Minibinder mutations against a phasin domain-containing protein

The starting design is a 66-residue minibinder with two helices joined by an acidic loop. It lies against the helices of its target, a phasin domain-containing protein from sulfur-oxidizing symbionts.

Target: MNTQWIELTNKMTEDMYSAFKKLAETNVATMQDLVEKQAEMVSSCVESAQDNAEKLSSVKDVKEAMSLQSEIVRSCGEKMVGNYKEVTALLKDAQEGISSLVEENVKTAEANVEKVTAAAKKKAA

Starting design: LRRFLRRLFSRVFDANFDLMVRKFEKLFIRKLLNDDDDDDDARFPVRHLIRSARRLSRRFRRRARA

Folding the sequences together gives this model.
């Protein structure tokens, strides 16, 4: 078996392992950021609901109570829309970073293949 | 909430692994089989490398989902 091909296979396997590992780490980090953003949005809505429960206990007019409940729904709805926009932007930025990672690793693998292929040609000739 | 994140994460995650596998496959075929050399001795390393890339993709997909 050609020693150059064995060395190329081992080197490229190591580089592929490292690339797939880094991709998995990046995806896990993105998931952690997403969980944090969702937890922040939920906490904000829970705090608003608790504050408004205190206000509702002092409201005697049905019309005023309905107005207060509508404001709570609107406020949490705005927080949910804002959170959705942040999540979408985060995913878009993560995808662009992953695309760069893929391109960098493919370029490195290409350079290694060219070096070994050129060396094999000289020996075979 | 967690179901939404899991579904979204699964879609993005799988797509990124498929992309990387496809990029490595194209590189191996283009550079090792379609180079000026037309070297049949390269077929075994190329098939091994493609199989390894697919195996690594499946391995890290399973690991990340756990």
């Amino acid at each position: 078996m050609n020693t150059q091909w064995i060395e190329l296979t081992n080197k490229m396997t190591e580089d592929m392992y490292s690339a797939f590992k880094k991709l998995a780490e990046t995806n896990v980090a993105t998931m952690q950021d997403l969980v944090e953003k969702q937890a922040e949005m939920v906490s904000s809505c829970v705090e608003s609901a608790q504050d408004n429960a205190e206000k509702l206990s002092s409201v005697k007019d049905v019309k005023e109570a309905m107005s207060l409940q509508s404001e709570i729904v609107r406020s949490c709805g705005e927080k949910m829309v804002g959170n959705y926009k942040e999540v979408t932007a985060l995913l878009k930025d993560a995808q662009e970073g992953i695309s760069s990672l893929v391109e960098e690793n493919v370029k490195t693998a290409e350079a290694n293949v060219e070096k070994v292929t050129a060396a094999a040609k000289k020996k075979a000739a | 909430l967690r179901r939404f994140l899991r579904r979204l994460f699964s879609r993005v995650f799988d797509a990124n692994f498929d992309l990387m596998v496809r990029k490595f496959e194209k590189l191996f075929i283009r550079k090792l089989l379609n180079d000026d050399d037309d070297d049949d001795d390269a077929r075994f390393p190329v098939r091994h490398l493609i199989r390894s890339a697919r195996r690594l993709s499946r391995r890290f997909r399973r690991r990340a989902r756990a």

Binder helix 1 runs past target Q38, M31, N27, L23 and F20, and also reaches the stretch from target I98 to E114. Helix 2 follows target W5, T9, M12, M16 and Y17 and meets helix 1 around target F20. All structures and binding effects described here come from prediction, not from laboratory measurement. Mutations are always in the binder, and each mutant is built on and compared with the incumbent, the best design so far.

1. N16Q and F17L alter the middle of helix 1. N16 touches target L23 and I98 and hydrogen-bonds to target N27, while F17 lies against target F20, L23 and A24. The mutant comes out far behind in the prediction, with no reliable placement on the target. Lengthening one side chain while shrinking its neighbour may upset the local fit, but their effects cannot be separated.

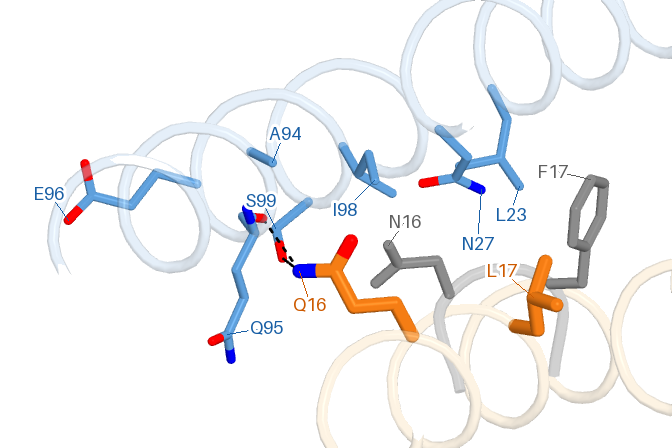
N16Q and F17L near target L23, N27 and I98, with old side chains in gray, new ones in orange and target residues in blue. These views use one predicted model apiece and draw its polar contacts as dashes; the discussion ignores those that don't recur across predictions.

2. F24W, D39V and L56W touch both helices and the loop. F24 contacts target M16 and F20, L56 contacts target M16, Y17 and F20, and D39 has no lasting partner. The set is predicted to impair binding, and the complex becomes uncertain. Two tryptophans may crowd the same patch, though the lost loop charge could also matter.

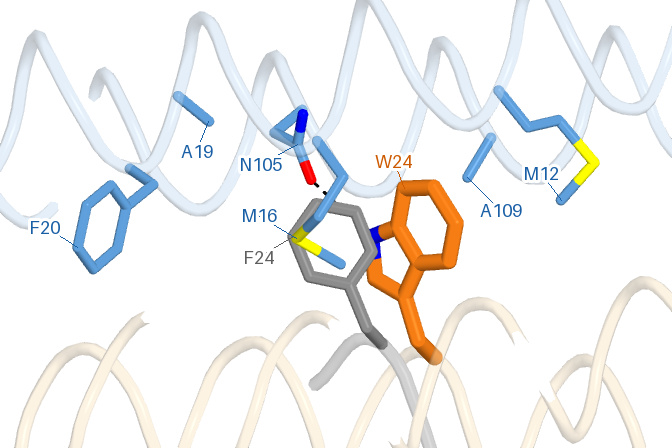
F24W among target M12, M16, A19 and F20.

3. L5F, K23A and L56F replace side chains that meet target Q38, target V102 and the target M16/Y17/F20 patch, respectively. Predicted binding falls sharply. Without a trustworthy model of the complex, neither the added rings nor the shortened side chain can be singled out.

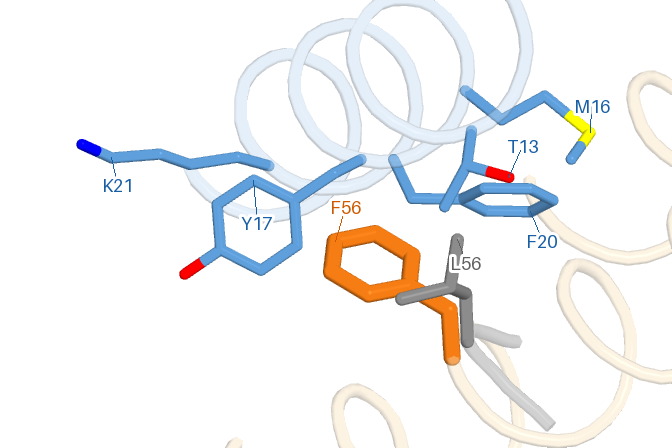
L56F near target M16, Y17 and F20, with the mutant overlaid on the incumbent's pose.

4. N16Q is paired with P45V. N16 lies by target L23, N27 and I98, and P45, in helix 2, rests on target W5. This mutant comes out ahead in the prediction and becomes the incumbent. Q16 keeps the L23 and I98 contacts but shows no hydrogen bond here, and V45 stays on W5. Binder D41 gains target W5, and binder A53 gains target M16. Removing proline may let helix 2 sit better, although neither mutation is tested alone.

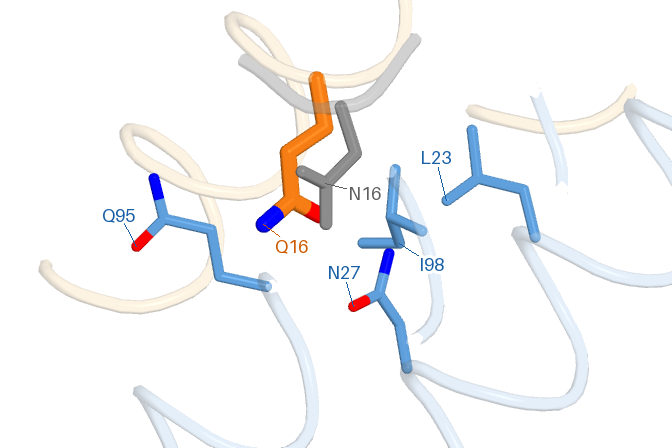
N16Q beside target L23, N27 and I98.

5. F13Y and R63Y introduce two tyrosines. F13 sits against target N27, and R63, late in helix 2, grazes target Y17. The prediction is essentially unchanged, so the incumbent stays. Y13 keeps N27 and Y63 only brushes target A24. Neither hydroxyl finds a hydrogen-bond partner on the target, which may explain the lack of gain.

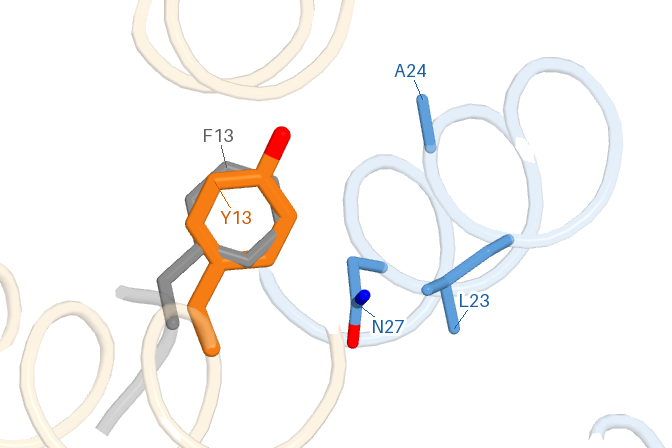
F13Y next to target L23, A24 and N27.

6. F17L and F60D remove a ring from each helix. F17 covers target F20, L23 and A24, and F60 covers target Y17, F20, K21 and A24. Binding is predicted to be greatly impaired, and no dependable pose emerges. The pair probably strips too much cover from target F20, while putting a carboxylate on a largely nonpolar surface.

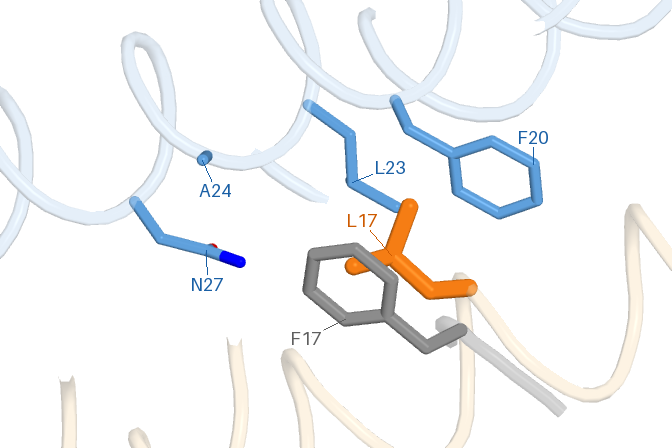
F17L by target F20, L23 and A24, with the mutant superimposed on the incumbent's pose.

7. K31R and D39V lie at the end of helix 1 and in the loop. K31 touches target V113 and forms a salt bridge with target E110, while D39 skims target W5. The mutant falls behind in the prediction. R31 retains the salt bridge but loses V113, V39 has no stable contact, and binder F24 and L32 lose target A19 and L8. Keeping the positive charge apparently does not guarantee the surrounding packing, though either mutation could be responsible.

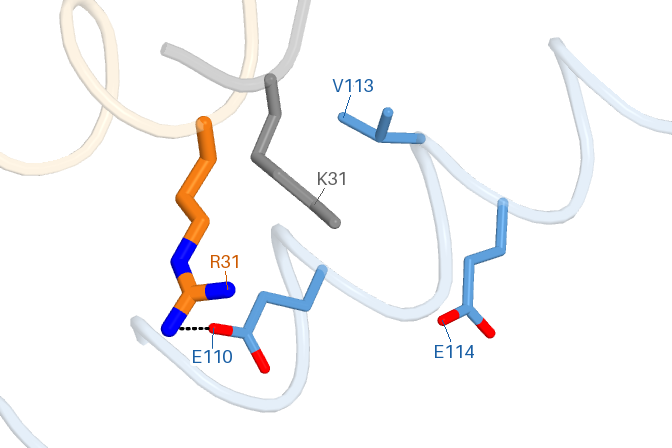
K31R with target E110, V113 and E114.

8. F13Y is combined with L49K. F13 meets target N27, and L49, in helix 2, meets target T9 and M12. The prediction puts this mutant far behind and cannot place it with confidence. Since F13Y is tolerated in mutant 5, suspicion falls on L49K, which would press a charge against the nonpolar target M12.

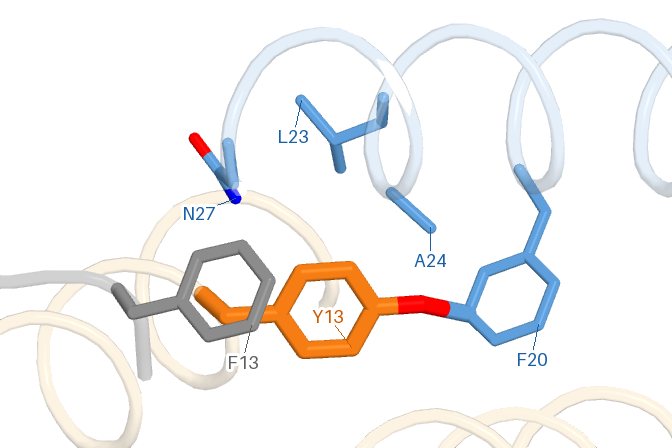
F13Y near target F20, L23, A24 and N27.

9. Q16N restores the original asparagine, and L56Y adds a ring to helix 2. Q16 contacts target L23 and I98, and L56 contacts target M16, Y17 and F20. The result is a predicted tie, and the incumbent stands. Y56 keeps all three partners and adds target T13, but N16 and binder M20 both lose target L23. Gains and losses may cancel. Position 56 can evidently hold a ring, so bulk there is an incomplete explanation for mutants 2 and 3.

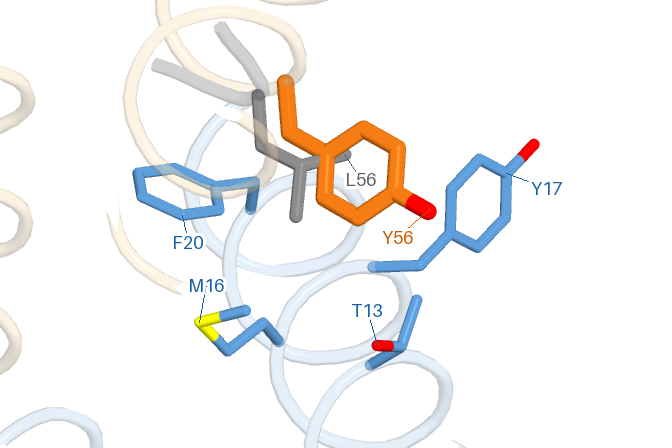
L56Y against target T13, M16, Y17 and F20.

10. M20L and K23L fall on adjacent turns of helix 1. M20 reaches target A19, F20, L23 and V102, and K23 also leans on V102. A large loss of binding is predicted, with the binder's position unresolved. Leucine may lack the reach these sites need. This is also the second steep drop involving K23, though both include other mutations.

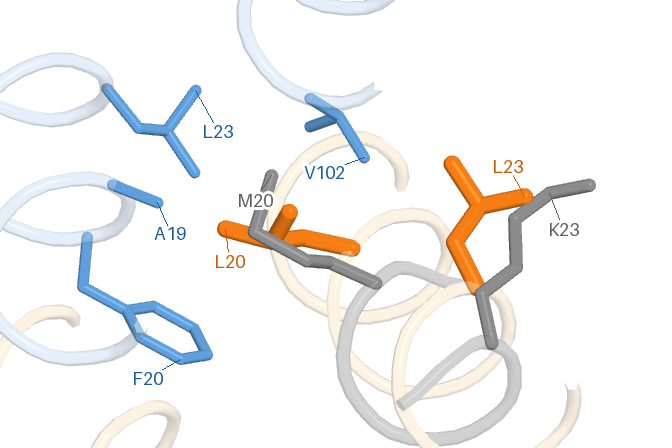
M20L and K23L around target A19, F20, L23 and V102.

11. D35E lengthens a loop residue that just reaches target T117, and L56R replaces the leucine on target M16, Y17 and F20. The mutant trails by a wide margin in the prediction and has no credible docking. Arginine is the likelier cause, because it brings a charge to a hydrophobic patch, whereas D35E is conservative.

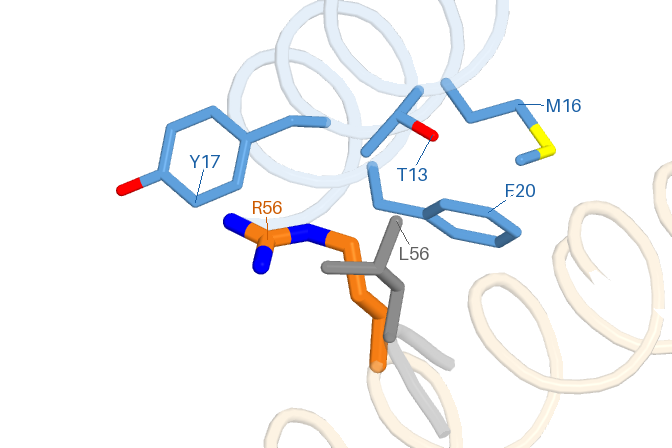
L56R near target M16, Y17 and F20, with the mutant laid over the incumbent's pose.

12. L5Y and S52E change one residue in each helix. L5 touches target Q38, and S52 makes marginal contact with target M16. The pair is predicted to improve binding, and both are carried forward. Y5 adds target V35 and a hydrogen bond to Q38, while E52 remains marginal. Tyrosine probably suits this spot by offering a ring to the valine and a hydroxyl to the amide.

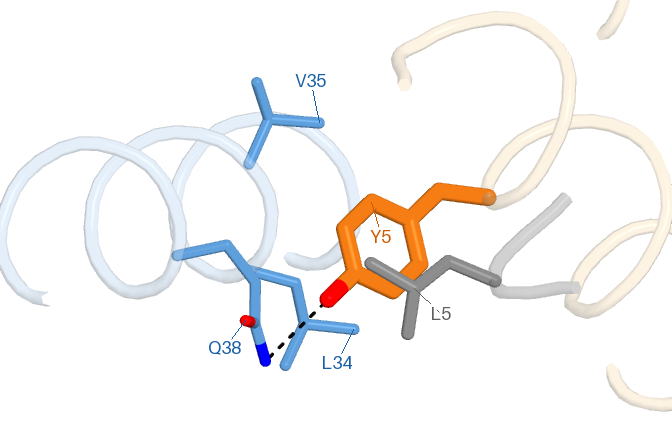
L5Y alongside target L34, V35 and Q38.

13. F17L, M20F and F24Y rework the centre of helix 1. All three old residues touch target F20. F17 also meets target L23 and A24, M20 meets target A19, L23 and V102, and F24 meets target M16 and A19. The trio comes out ahead in the prediction and gives the new incumbent. L17 keeps only target F20, binder F20 trades target L23 for N105, and Y24 trades target A19 for A109. Binder F13 shifts from target N27 onto L23 and A24. F17L also appears in mutants 1 and 6, so context seems decisive: here a new ring at position 20 may make up for the one removed.

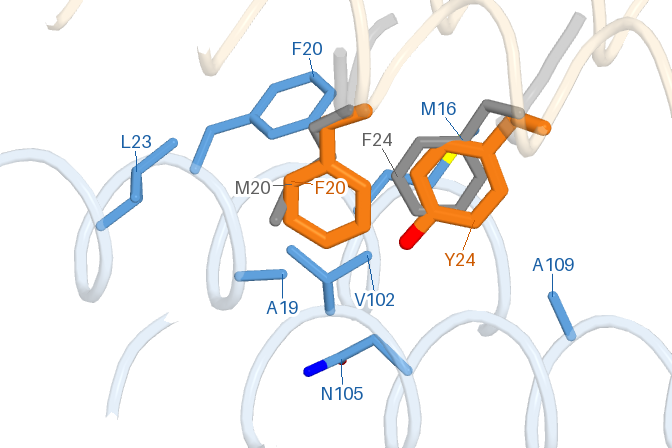
M20F and F24Y among target M16, A19, F20, V102, N105 and A109.

14. N34P and A66P put prolines in the loop and at the C-terminus, where neither old residue holds a target contact. Predicted binding is impaired. P66 reaches target M31, but binder Q16 loses the hydrogen bond to target N27 that it has in the incumbent, and binder D35 loses a salt bridge to target K121. P34 itself touches nothing consistently, yet it may constrain the loop and displace neighbouring D35.

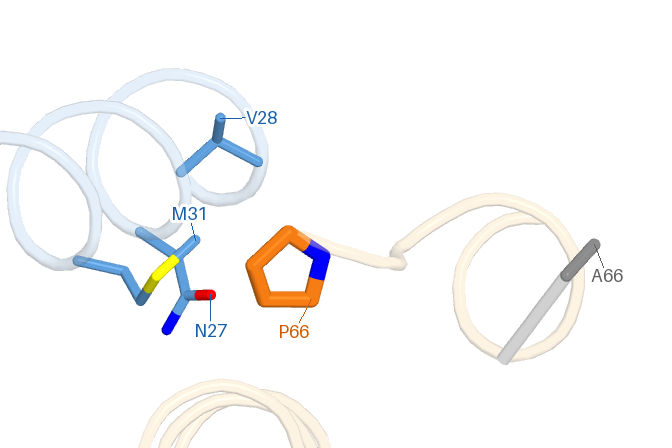
A66P near target N27, V28 and M31, with the incumbent overlaid on the mutant's pose.

15. Y24V, A42R and R63I span both helices. Y24 contacts target M16, F20 and A109, A42 grazes target W5 and A120, and R63 hydrogen-bonds to target Y17. This mutant lands far behind in the prediction, without a well-defined complex. Valine probably cannot fill the space of the ring, and isoleucine cannot make the side-chain hydrogen bond, but the share of each mutation is unknown.

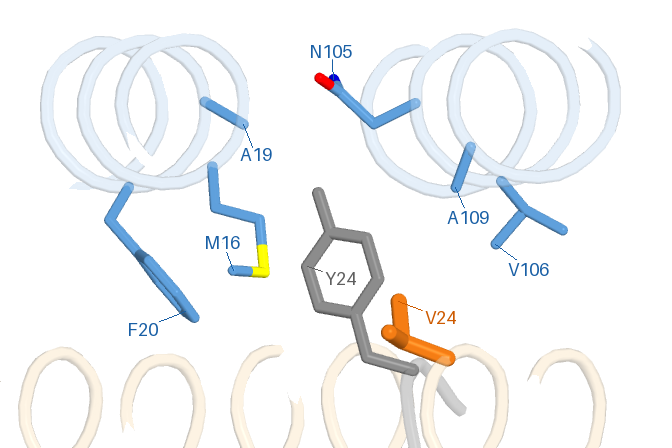
Y24V amid target M16, F20 and A109.

16. Y5F, Q16N and A64F are made together. Y5 lies on target L34, V35 and Q38 and hydrogen-bonds to Q38. Q16 touches target L23 and hydrogen-bonds to target N27, and A64 has no regular partner. The mutations are predicted to impair binding severely. F5 keeps its packing and F64 gains target A24 and V28, but both hydrogen bonds disappear, as does the salt bridge from binder D35 to target K121. The added packing, and a new backbone hydrogen bond from binder F9 to target N27, apparently do not compensate.

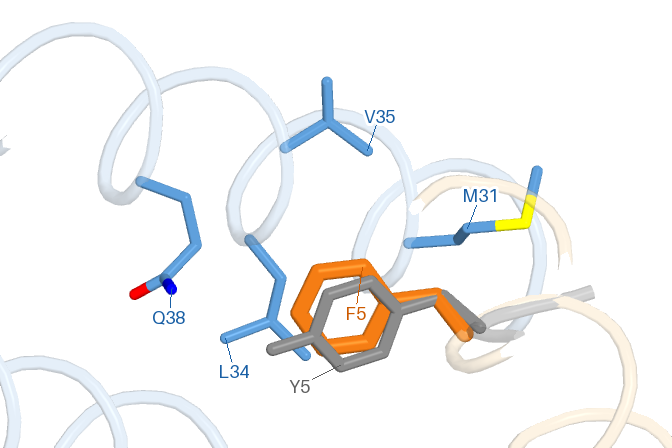
Y5F beside target L34, V35 and Q38.

17. E52Q, R61K and A64M all lie in helix 2. E52 rests on target T13, while R61 and A64 make no sustained contact. The prediction places this mutant ahead, and it takes over as incumbent. Q52 keeps T13, K61 stays free, M64 reaches target A24 and V28, and binder F13 regains target N27. Methionine plausibly extends the hydrophobic interface. F64 reaches the same residues in mutant 16, however, so that contact alone does not ensure a gain.

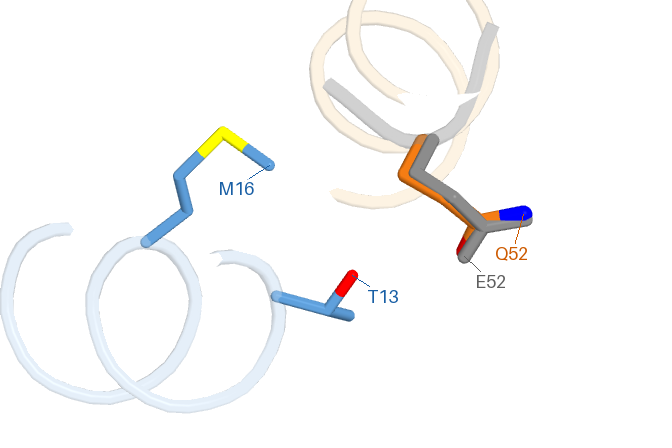
E52Q near target T13 and M16.

18. A42L enlarges a helix 2 residue that brushes target W5, T117 and A120, and A66P replaces the unengaged terminal alanine. The mutant comes out level in the prediction, and neither mutation is kept. L42 only skims T117 and P66 has no settled contact, so little is added. This tolerance of A66P points toward N34P as the trouble in mutant 14.

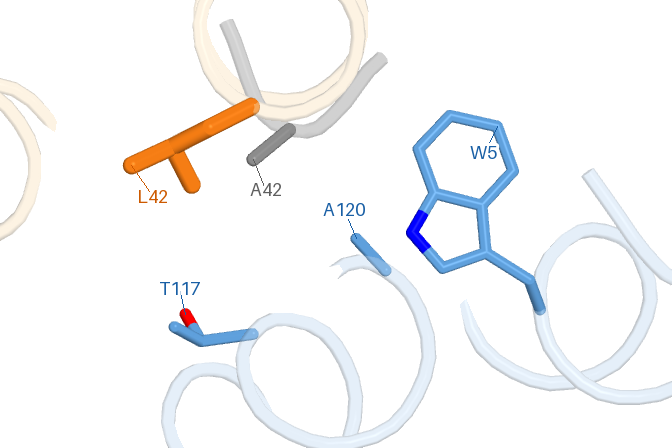
A42L by target W5, T117 and A120.

The best design is mutant 17, which comes out far ahead of the start in the prediction and has a confidently modelled interface. It carries L5Y, N16Q, F17L, M20F, F24Y, P45V, S52Q, R61K and A64M.

Final design: LRRFYRRLFSRVFDAQLDLFVRKYEKLFIRKLLNDDDDDDDARFVVRHLIRQARRLSRRFKRRMRA

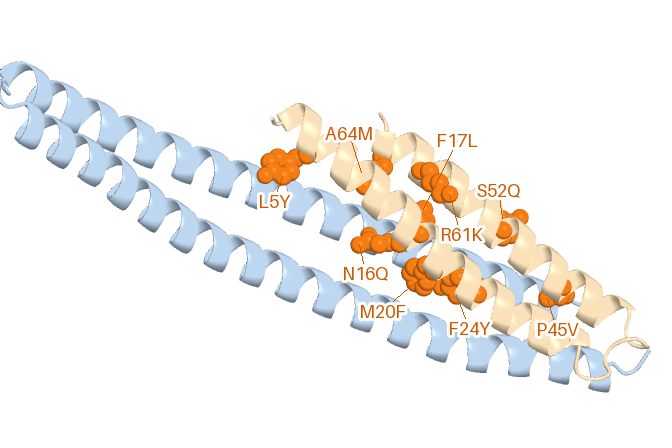
The final complex, with the target in pale blue, the binder in pale orange and side chains that differ from the start as orange spheres.

The predictions favor hydrophobic cover around target M16, Y17 and F20, supplied by binder L17, F20, V21, Y24, L56 and F60. Rings at binder positions 20 and 24 also reach across to target V102, N105 and A109, and leucine at 17 is favored only in their company. Along helix 2, nonpolar V45, L49 and M64 suit target W5, M12 and A24/V28, respectively.

Around this core, the models favor polar groups with specific partners: binder Y5 with target Q38, binder Q16 with target N27, and binder D35 with target K121. The lysines at binder positions 23 and 31 are worth keeping, since they lie along target V102/V106 and V113/E114 and every mutant replacing one falls behind.

The predictions disfavor charges at binder positions 49, 56 and 60, a small side chain at 24, and proline at 34 or valine at 39 in the loop. Every mutant combines mutations, so these preferences for individual positions remain inferences.